The target is an Immunity protein 40 domain-containing protein from Burkholderiales.

Target sequence: MSISKVLELYARSGRSLIDNGLNEAALPIAVAETALELFAQQRWRVLGGDVYHLTEDGRFESTYEDWFYEGDDVDASITVARDFIRSLNGRTGYVVFVVAEK

Starting binder sequence: DEERKFYELARGLLFALMRNDIGEAKKFLRALDEFIKNVEDEEVKEEFIKALKAVKEKYPELVEKIEKEL

Here is the predicted structure of the unmutated complex.
Amino acid sequence: MSISKVLELYARSGRSLIDNGLNEAALPIAVAETALELFAQQRWRVLGGDVYHLTEDGRFESTYEDWFYEGDDVDASITVARDFIRSLNGRTGYVVFVVAEK
Amino acid sequence: DEERKFYELARGLLFALMRNDIGEAKKFLRALDEFIKNVEDEEVKEEFIKALKAVKEKYPELVEKIEKEL
Repeated sequence: MSISKVLELYARSGRSLIDNGLNEAALPIAVAETALELFAQQRWRVLGGDVYHLTEDGRFESTYEDWFYEGDDVDASITVARDFIRSLNGRTGYVVFVVAEK
Repeated sequence: DEERKFYELARGLLFALMRNDIGEAKKFLRALDEFIKNVEDEEVKEEFIKALKAVKEKYPELVEKIEKEL
């Protein structure tokens, strides 16, 4: 259910970081809060994330902005992530989430 | 848990399609077809089929090419 919506969000909005050597995908900042709501519905703990910008040639470069959460509470992890994402409000850019699966 | 297993396979397919990795996409698609076939709960099976269809529809030409080779 929520898993399907996570997949659909990444299918519609995600961009691969394989050119950066990472088997990960980034989501635009504009949809990051939607992703967090879906992660919360799955009861996934969000461990942190990294911010990237997309250069003119279509490659990701790290902005070196990141956050992390070291606790064991799902809701707290979502709140920390949401606060961080909101501090980025109004920017173009991308976020790679690090999510604990249990 | 079946939902977690499905997500891992479907995420693998999606990321392989994003990076145009035909071999990996083929591997995950075969695994998903087998996994879904063995789901006993028909409502859960239908949810997985619907989710997989959504992933395929993002990359329709690539998936068509892969499925012709299966």

All structures and binding effects here are computed, not measured.

The first variant makes two mutations in the starting binder, our initial reference: p.Arg11Trp and p.Ala54Lys. Arg11, on helix 1, forms a salt bridge with target Glu24, and Ala54, on helix 3, touches target Glu8. When you put both in, predicted affinity falls sharply. No reliable complex emerges; trading a charge pair for a bulky ring may hurt, but either mutation could be responsible.

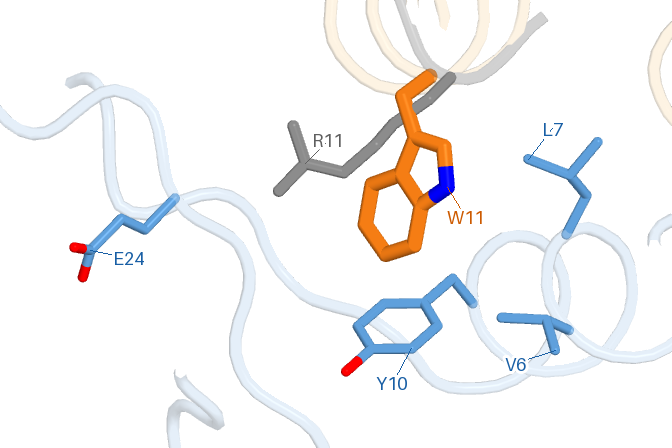
Binder p.Arg11Trp near target Val6, Leu7, Tyr10 and Glu24, with the old side chain gray, the new one orange and target residues blue. Dashes in these pictures mark polar contacts in a single prediction; only those that persist from model to model count as bonds in the text.

Next come p.Tyr7Val, p.Glu8Lys and p.Phe15Thr, all on helix 1. Tyr7 lies against target Ile3, Val6, Leu7 and Trp44, binder Glu8 near target Glu101, and Phe15 against target Tyr10, Glu24 and Ala25. This binder is predicted to bind far more weakly than the reference. It cannot be placed with confidence, and shrinking both aromatics probably costs more than relieving charge repulsion could repay.

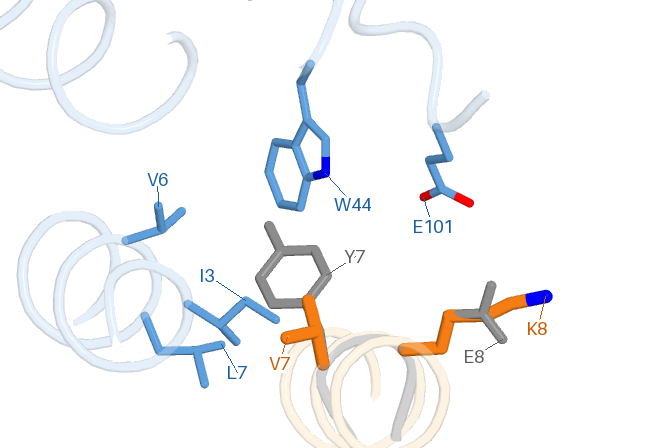
Binder p.Tyr7Val and p.Glu8Lys, laid onto the earlier pose, with target Ile3, Val6, Leu7, Trp44 and Glu101.

On the same helix, p.Arg4Leu replaces a residue touching target Glu101, and p.Leu9Ile one with no steady contact. Of reference and variant, the better predicted binder is the variant, which becomes the reference. The pose shifts, and Leu4 meets target Trp44, Val99, Ala100 and Glu101, with a backbone hydrogen bond to the last. This largely nonpolar packing may outweigh the loss of binder Arg11's salt bridge, though neither mutation is tested alone.

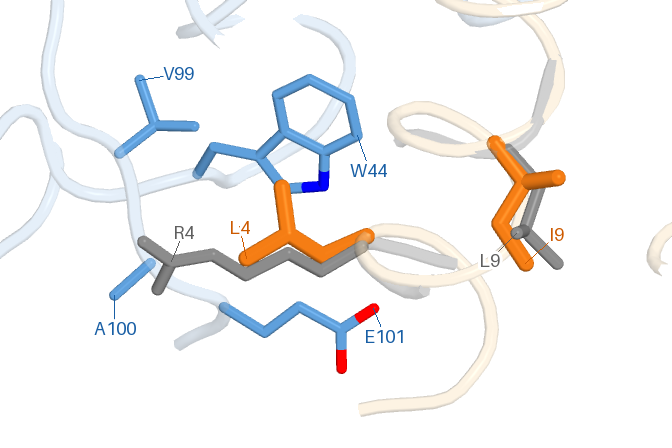
Binder p.Arg4Leu and p.Leu9Ile, the old binder laid onto the new pose, with target Trp44, Val99, Ala100 and Glu101.

Now take p.Glu3Ala with p.Phe15Arg. Binder Glu3 touches target Ile3 and hydrogen-bonds to Gln42 and, through backbone, Glu101; Phe15 covers target Tyr10, Ala25 and the Gly14–Ser16 loop. With these in the binder, computed affinity drops steeply. There is no trustworthy pose to inspect, but lost hydrogen bonds or a partly buried charge could account for it.

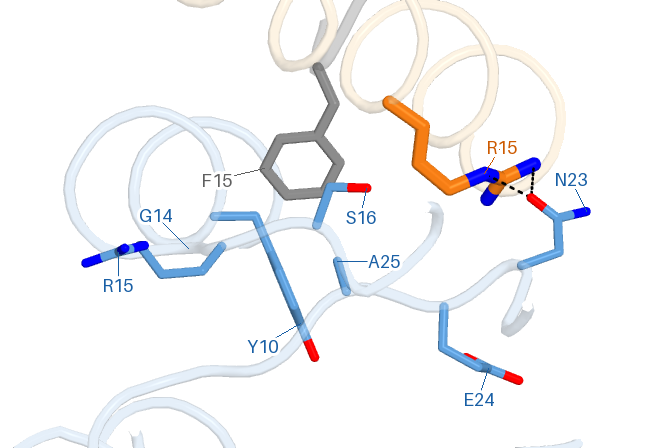
Binder p.Phe15Arg with target Tyr10, Gly14–Ser16 and Asn23–Ala25.

On helix 3, p.Glu47Thr changes a residue resting against target Met1. This binder is expected to bind more weakly than the reference. Thr47 still touches Met1, so the contacts do not explain the loss.

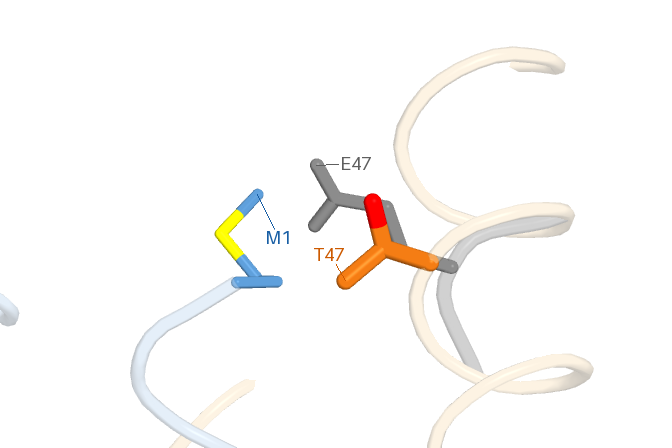
Binder p.Glu47Thr beside target Met1.

With p.Glu47Ile, the same neighbor of target Met1 becomes hydrophobic. Neither design is clearly the better predicted binder, and the reference stays. Ile47 only grazes Met1, suggesting that this contact matters little.

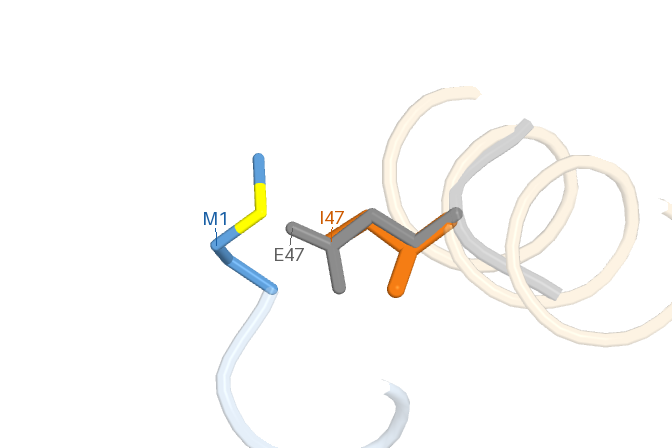
Binder p.Glu47Ile beside target Met1.

Farther along helix 3, p.Lys58Arg alters a side chain touching target Ala11. When you put it in, predicted affinity rises, and the mutation is kept. Arg58 touches the same residue; its broader guanidinium group may suit the end of the target helix, but the contacts show no clear cause.

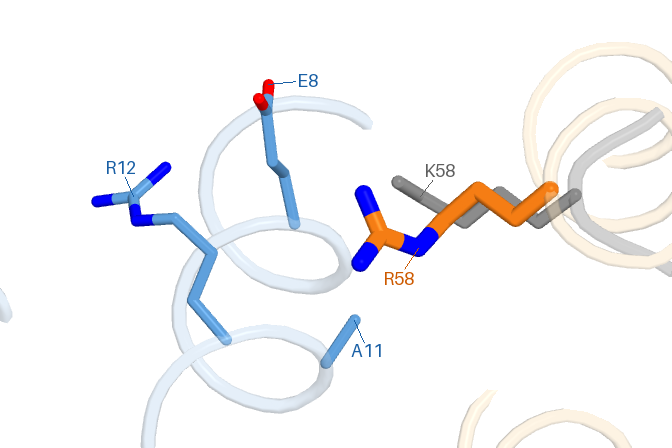
Binder p.Lys58Arg with target Glu8, Ala11 and Arg12.

The next variant pairs p.Phe15Met, facing target Tyr10, Ala25 and Gly14–Ser16, with p.Ile36Leu, off the interface on helix 2. It binds more strongly in the prediction and becomes the reference. Met15 keeps those partners except Gly14, binder Arg11 regains its salt bridge to target Glu24, and binder Leu14 reaches target Leu7. Flexible methionine may let the helix settle, although Leu36 could contribute indirectly.

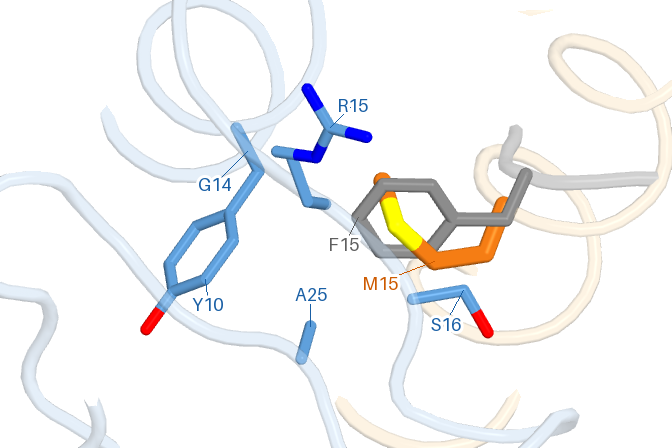
Binder p.Phe15Met with target Tyr10, Gly14–Ser16 and Ala25.

A turn along helix 1, p.Arg19His replaces an arginine that hydrogen-bonds to target Ser16 and leans on Ile18. Of the two designs, the better predicted binder is the reference. His19 touches both residues without the hydrogen bond, perhaps for lack of reach, and binder Glu3 and Leu4 lose their backbone bonds to target Glu101.

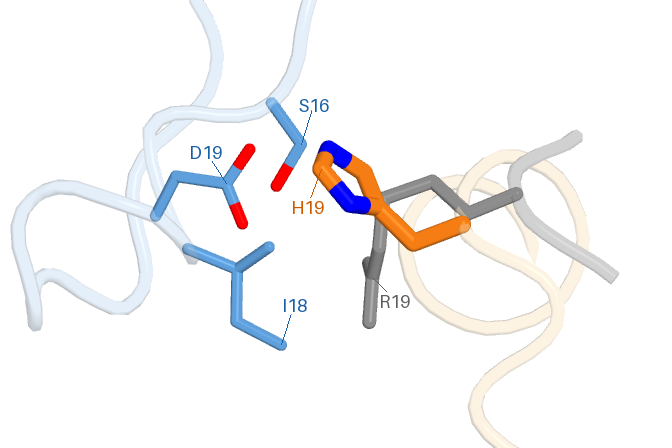
Binder p.Arg19His with target Ser16, Ile18 and Asp19.

The reversion p.Leu4Arg removes the leucine lying against target Trp44 and Val99–Glu101. When you make it alone, modelled affinity falls sharply. In a shifted pose, Arg4 bonds to the backbone of target Glu101 and touches Lys102, while binder Glu3 loses target Ile3 and Gln42. The new contacts apparently fail to replace those given up.

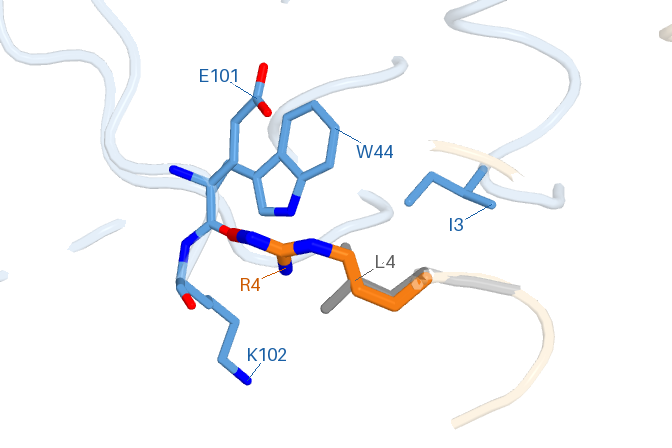
Binder p.Leu4Arg, the old binder laid onto the new pose, with target Ile3, Trp44, Glu101 and Lys102.

Then p.Leu4Arg, at that same Trp44 patch of the target, comes with p.Lys53Arg, at a helix 3 position without steady contact. This binder is predicted to bind more weakly than the reference. The pose moves again, Arg4 reaches target Glu101 and Lys102, and Arg53 stays off the interface. Lost leucine packing may be the cost, though why it is milder here is unclear.

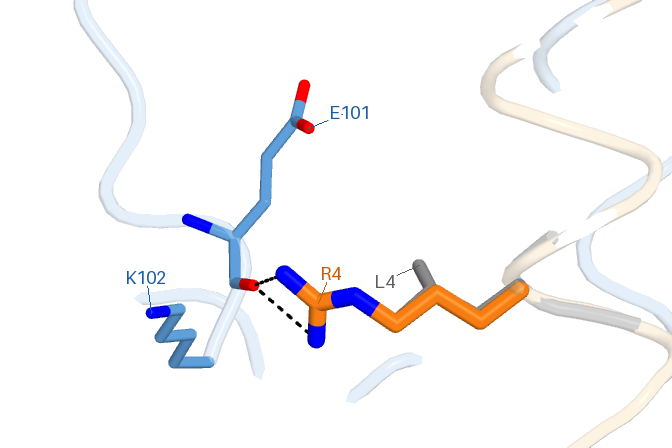
Binder p.Leu4Arg, the old binder laid onto the new pose, with target Glu101 and Lys102.

With p.Leu4Gly, the side chain facing target Trp44 and Val99–Glu101 goes altogether. Between this variant and the reference, the prediction favors the reference. Gly4 makes no lasting contact, and the shifted binder loses hydrogen bonds to target Gln42 and Glu101, so leucine probably helps hold the reference's particular pose.

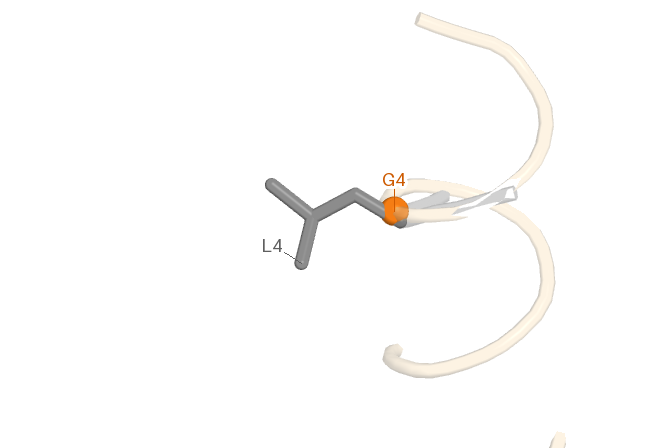
Binder p.Leu4Gly, the old binder laid onto the new pose, with no target residue close enough to draw.

Next are p.Met15Glu and p.Met18Gln on helix 1. Met15 covers target Tyr10, Arg15, Ser16 and Ala25, and Met18 touches target Ala11. When you introduce both, predicted affinity falls a long way. Glu15 retains only target Ser16, Gln18 bonds to the backbone of target Ala11, and binder Leu14 loses target Leu7 and Tyr10. This surface seems to prefer nonpolar cover to groups that are costly to strip of water.

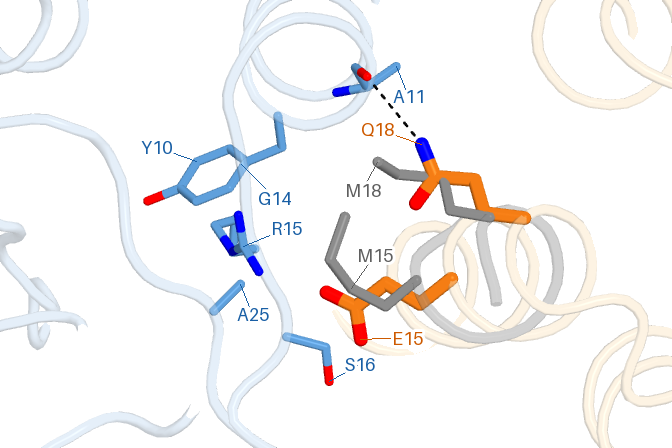
Binder p.Met15Glu and p.Met18Gln with target Tyr10, Ala11, Gly14–Ser16 and Ala25.

Another variant combines p.Leu4Arg, p.Phe6Ile and p.Val44Ala. Leu4 sits on target Trp44 and Val99–Glu101, Phe6 touches target Ile3, and Val44, on helix 3, has no steady target partner. This binder is predicted to bind more strongly than the reference, and all three mutations carry forward. The pose shifts, with Arg4 bonding to the backbone of target Glu101 and neither Ile6 nor Ala44 in steady contact. Binder Glu3 now hydrogen-bonds to target Ser2 and the Ile3 backbone, and binder Tyr7 gains Ile3. Since p.Leu4Arg alone is unfavorable, one or both companions presumably permit a seating that suits arginine.

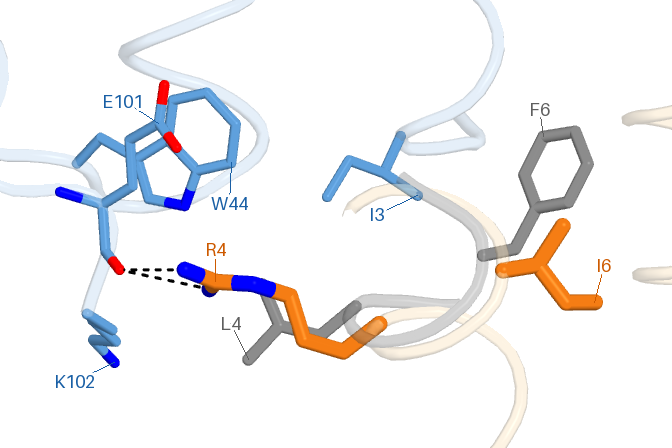
Binder p.Leu4Arg and p.Phe6Ile, the old binder laid onto the new pose, with target Ile3, Trp44, Glu101 and Lys102.

On helix 3, p.Phe48Tyr adds a hydroxyl to a ring nestled against target Ile3, Ser4 and Leu7. The better predicted binder is the reference, by a wide margin. Tyr48 loses Ile3, although binder Arg4 gains a bond to the backbone of target Lys102. The hydroxyl probably fits poorly in this mostly nonpolar spot.

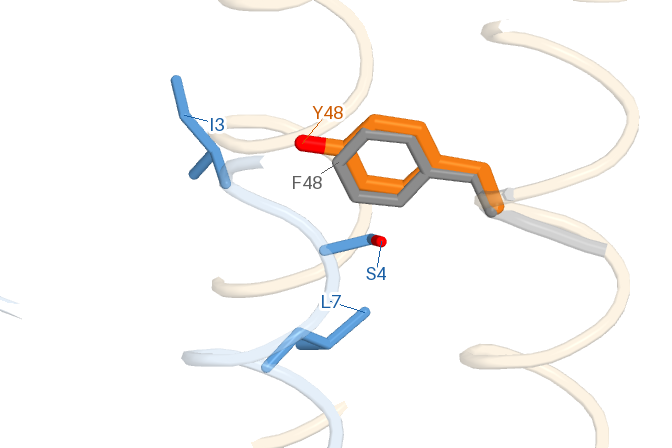
Binder p.Phe48Tyr with target Ile3, Ser4 and Leu7.

Back on helix 1 come p.Leu14Met and p.Met18Gln. Leu14 contacts target Leu7, Tyr10 and Ala11, while Met18 now lies on target Gly14, Ser16 and Ala25. With both in place, computed affinity falls heavily. No dependable pose results. Both variants carrying Gln18 fare badly, which casts suspicion on polarity there, but neither isolates it.

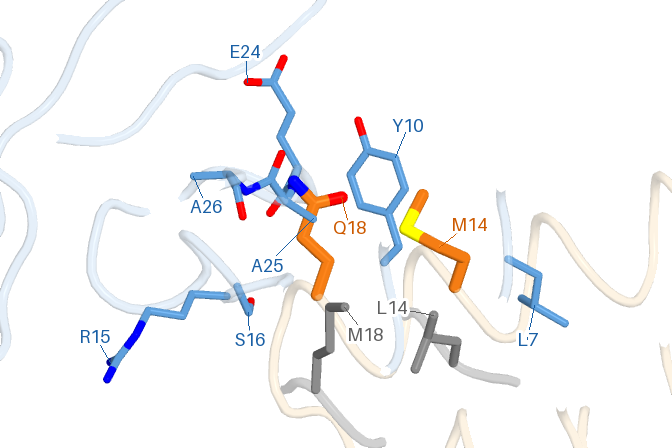
Binder p.Met18Gln and p.Leu14Met, laid onto the earlier pose, with target Leu7, Tyr10, Arg15, Ser16 and Glu24–Ala26.

Now consider p.Arg4Glu, p.Ala10Ser and p.Ala51Val. Arg4 bonds to the backbone of target Glu101, Ala10 touches target Leu7, and Ala51, on helix 3, touches target Ser4. This binder is expected to bind more weakly than the reference. Glu4 loses contact, perhaps repelled by target Glu101, and Ser10 only brushes Leu7. Val51 adds a contact with Leu7, but binder Glu3 loses its bonds to target Ser2 and Ile3. The three effects cannot be separated.

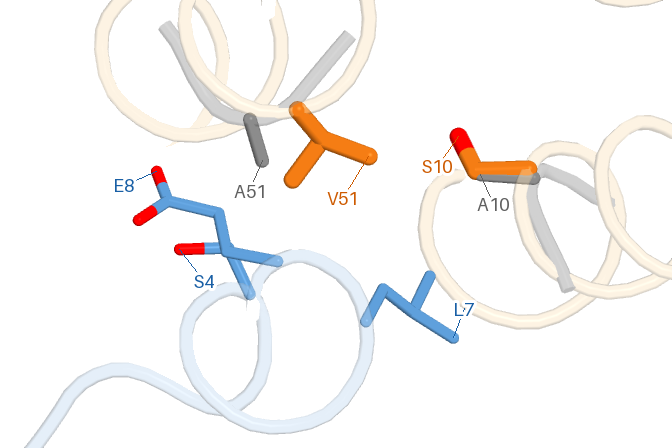
Binder p.Ala51Val and p.Ala10Ser with target Ser4, Leu7 and Glu8.

The best design overall is therefore the standing reference, predicted to bind far better than the start and with a confidently modelled interface. It carries p.Phe6Ile, p.Leu9Ile, p.Phe15Met, p.Ile36Leu, p.Val44Ala and p.Lys58Arg, with position 4 back at arginine.

Its sequence: DEERKIYEIARGLLMALMRNDIGEAKKFLRALDEFLKNVEDEEAKEEFIKALKAVKERYPELVEKIEKEL

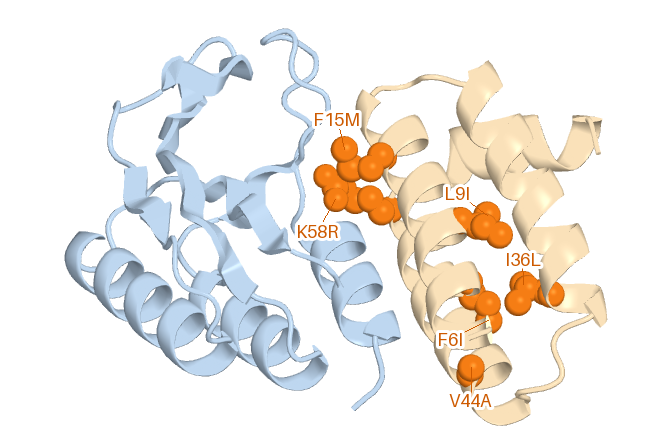
The whole final complex, target pale blue and binder pale orange, with side chains that differ from the start as orange spheres.

The predictions favor a binder whose helices 1 and 3 present a nonpolar face to the target helix running from Ile3 past Ala11. Binder Tyr7, Leu14 and Phe48 supply the bulk, with the smaller Ala10, Ala51 and Val55 alongside, while the flexible, hydrophobic Met15 and Met18 cover target Ala25 and the nearby loops. At the edges, the favored side chains are long and able to hydrogen-bond: binder Glu3 to target Ser2 and the Ile3 backbone, Arg19 to target Asn23, and Arg58 to the backbone of target Ala11 and Gly14. Binder position 4 depends on context, with leucine preferred until Ile6 and Ala44 accompany arginine, so residues without steady contacts matter too.

In single mutations, the predictions disfavor Tyr48, His19, Thr47 and Gly4 in the binder. With less certainty, because the mutations come in groups, they also argue against polar or charged residues at 15 and 18, a smaller residue at 7, tryptophan at 11 and an acid at 4.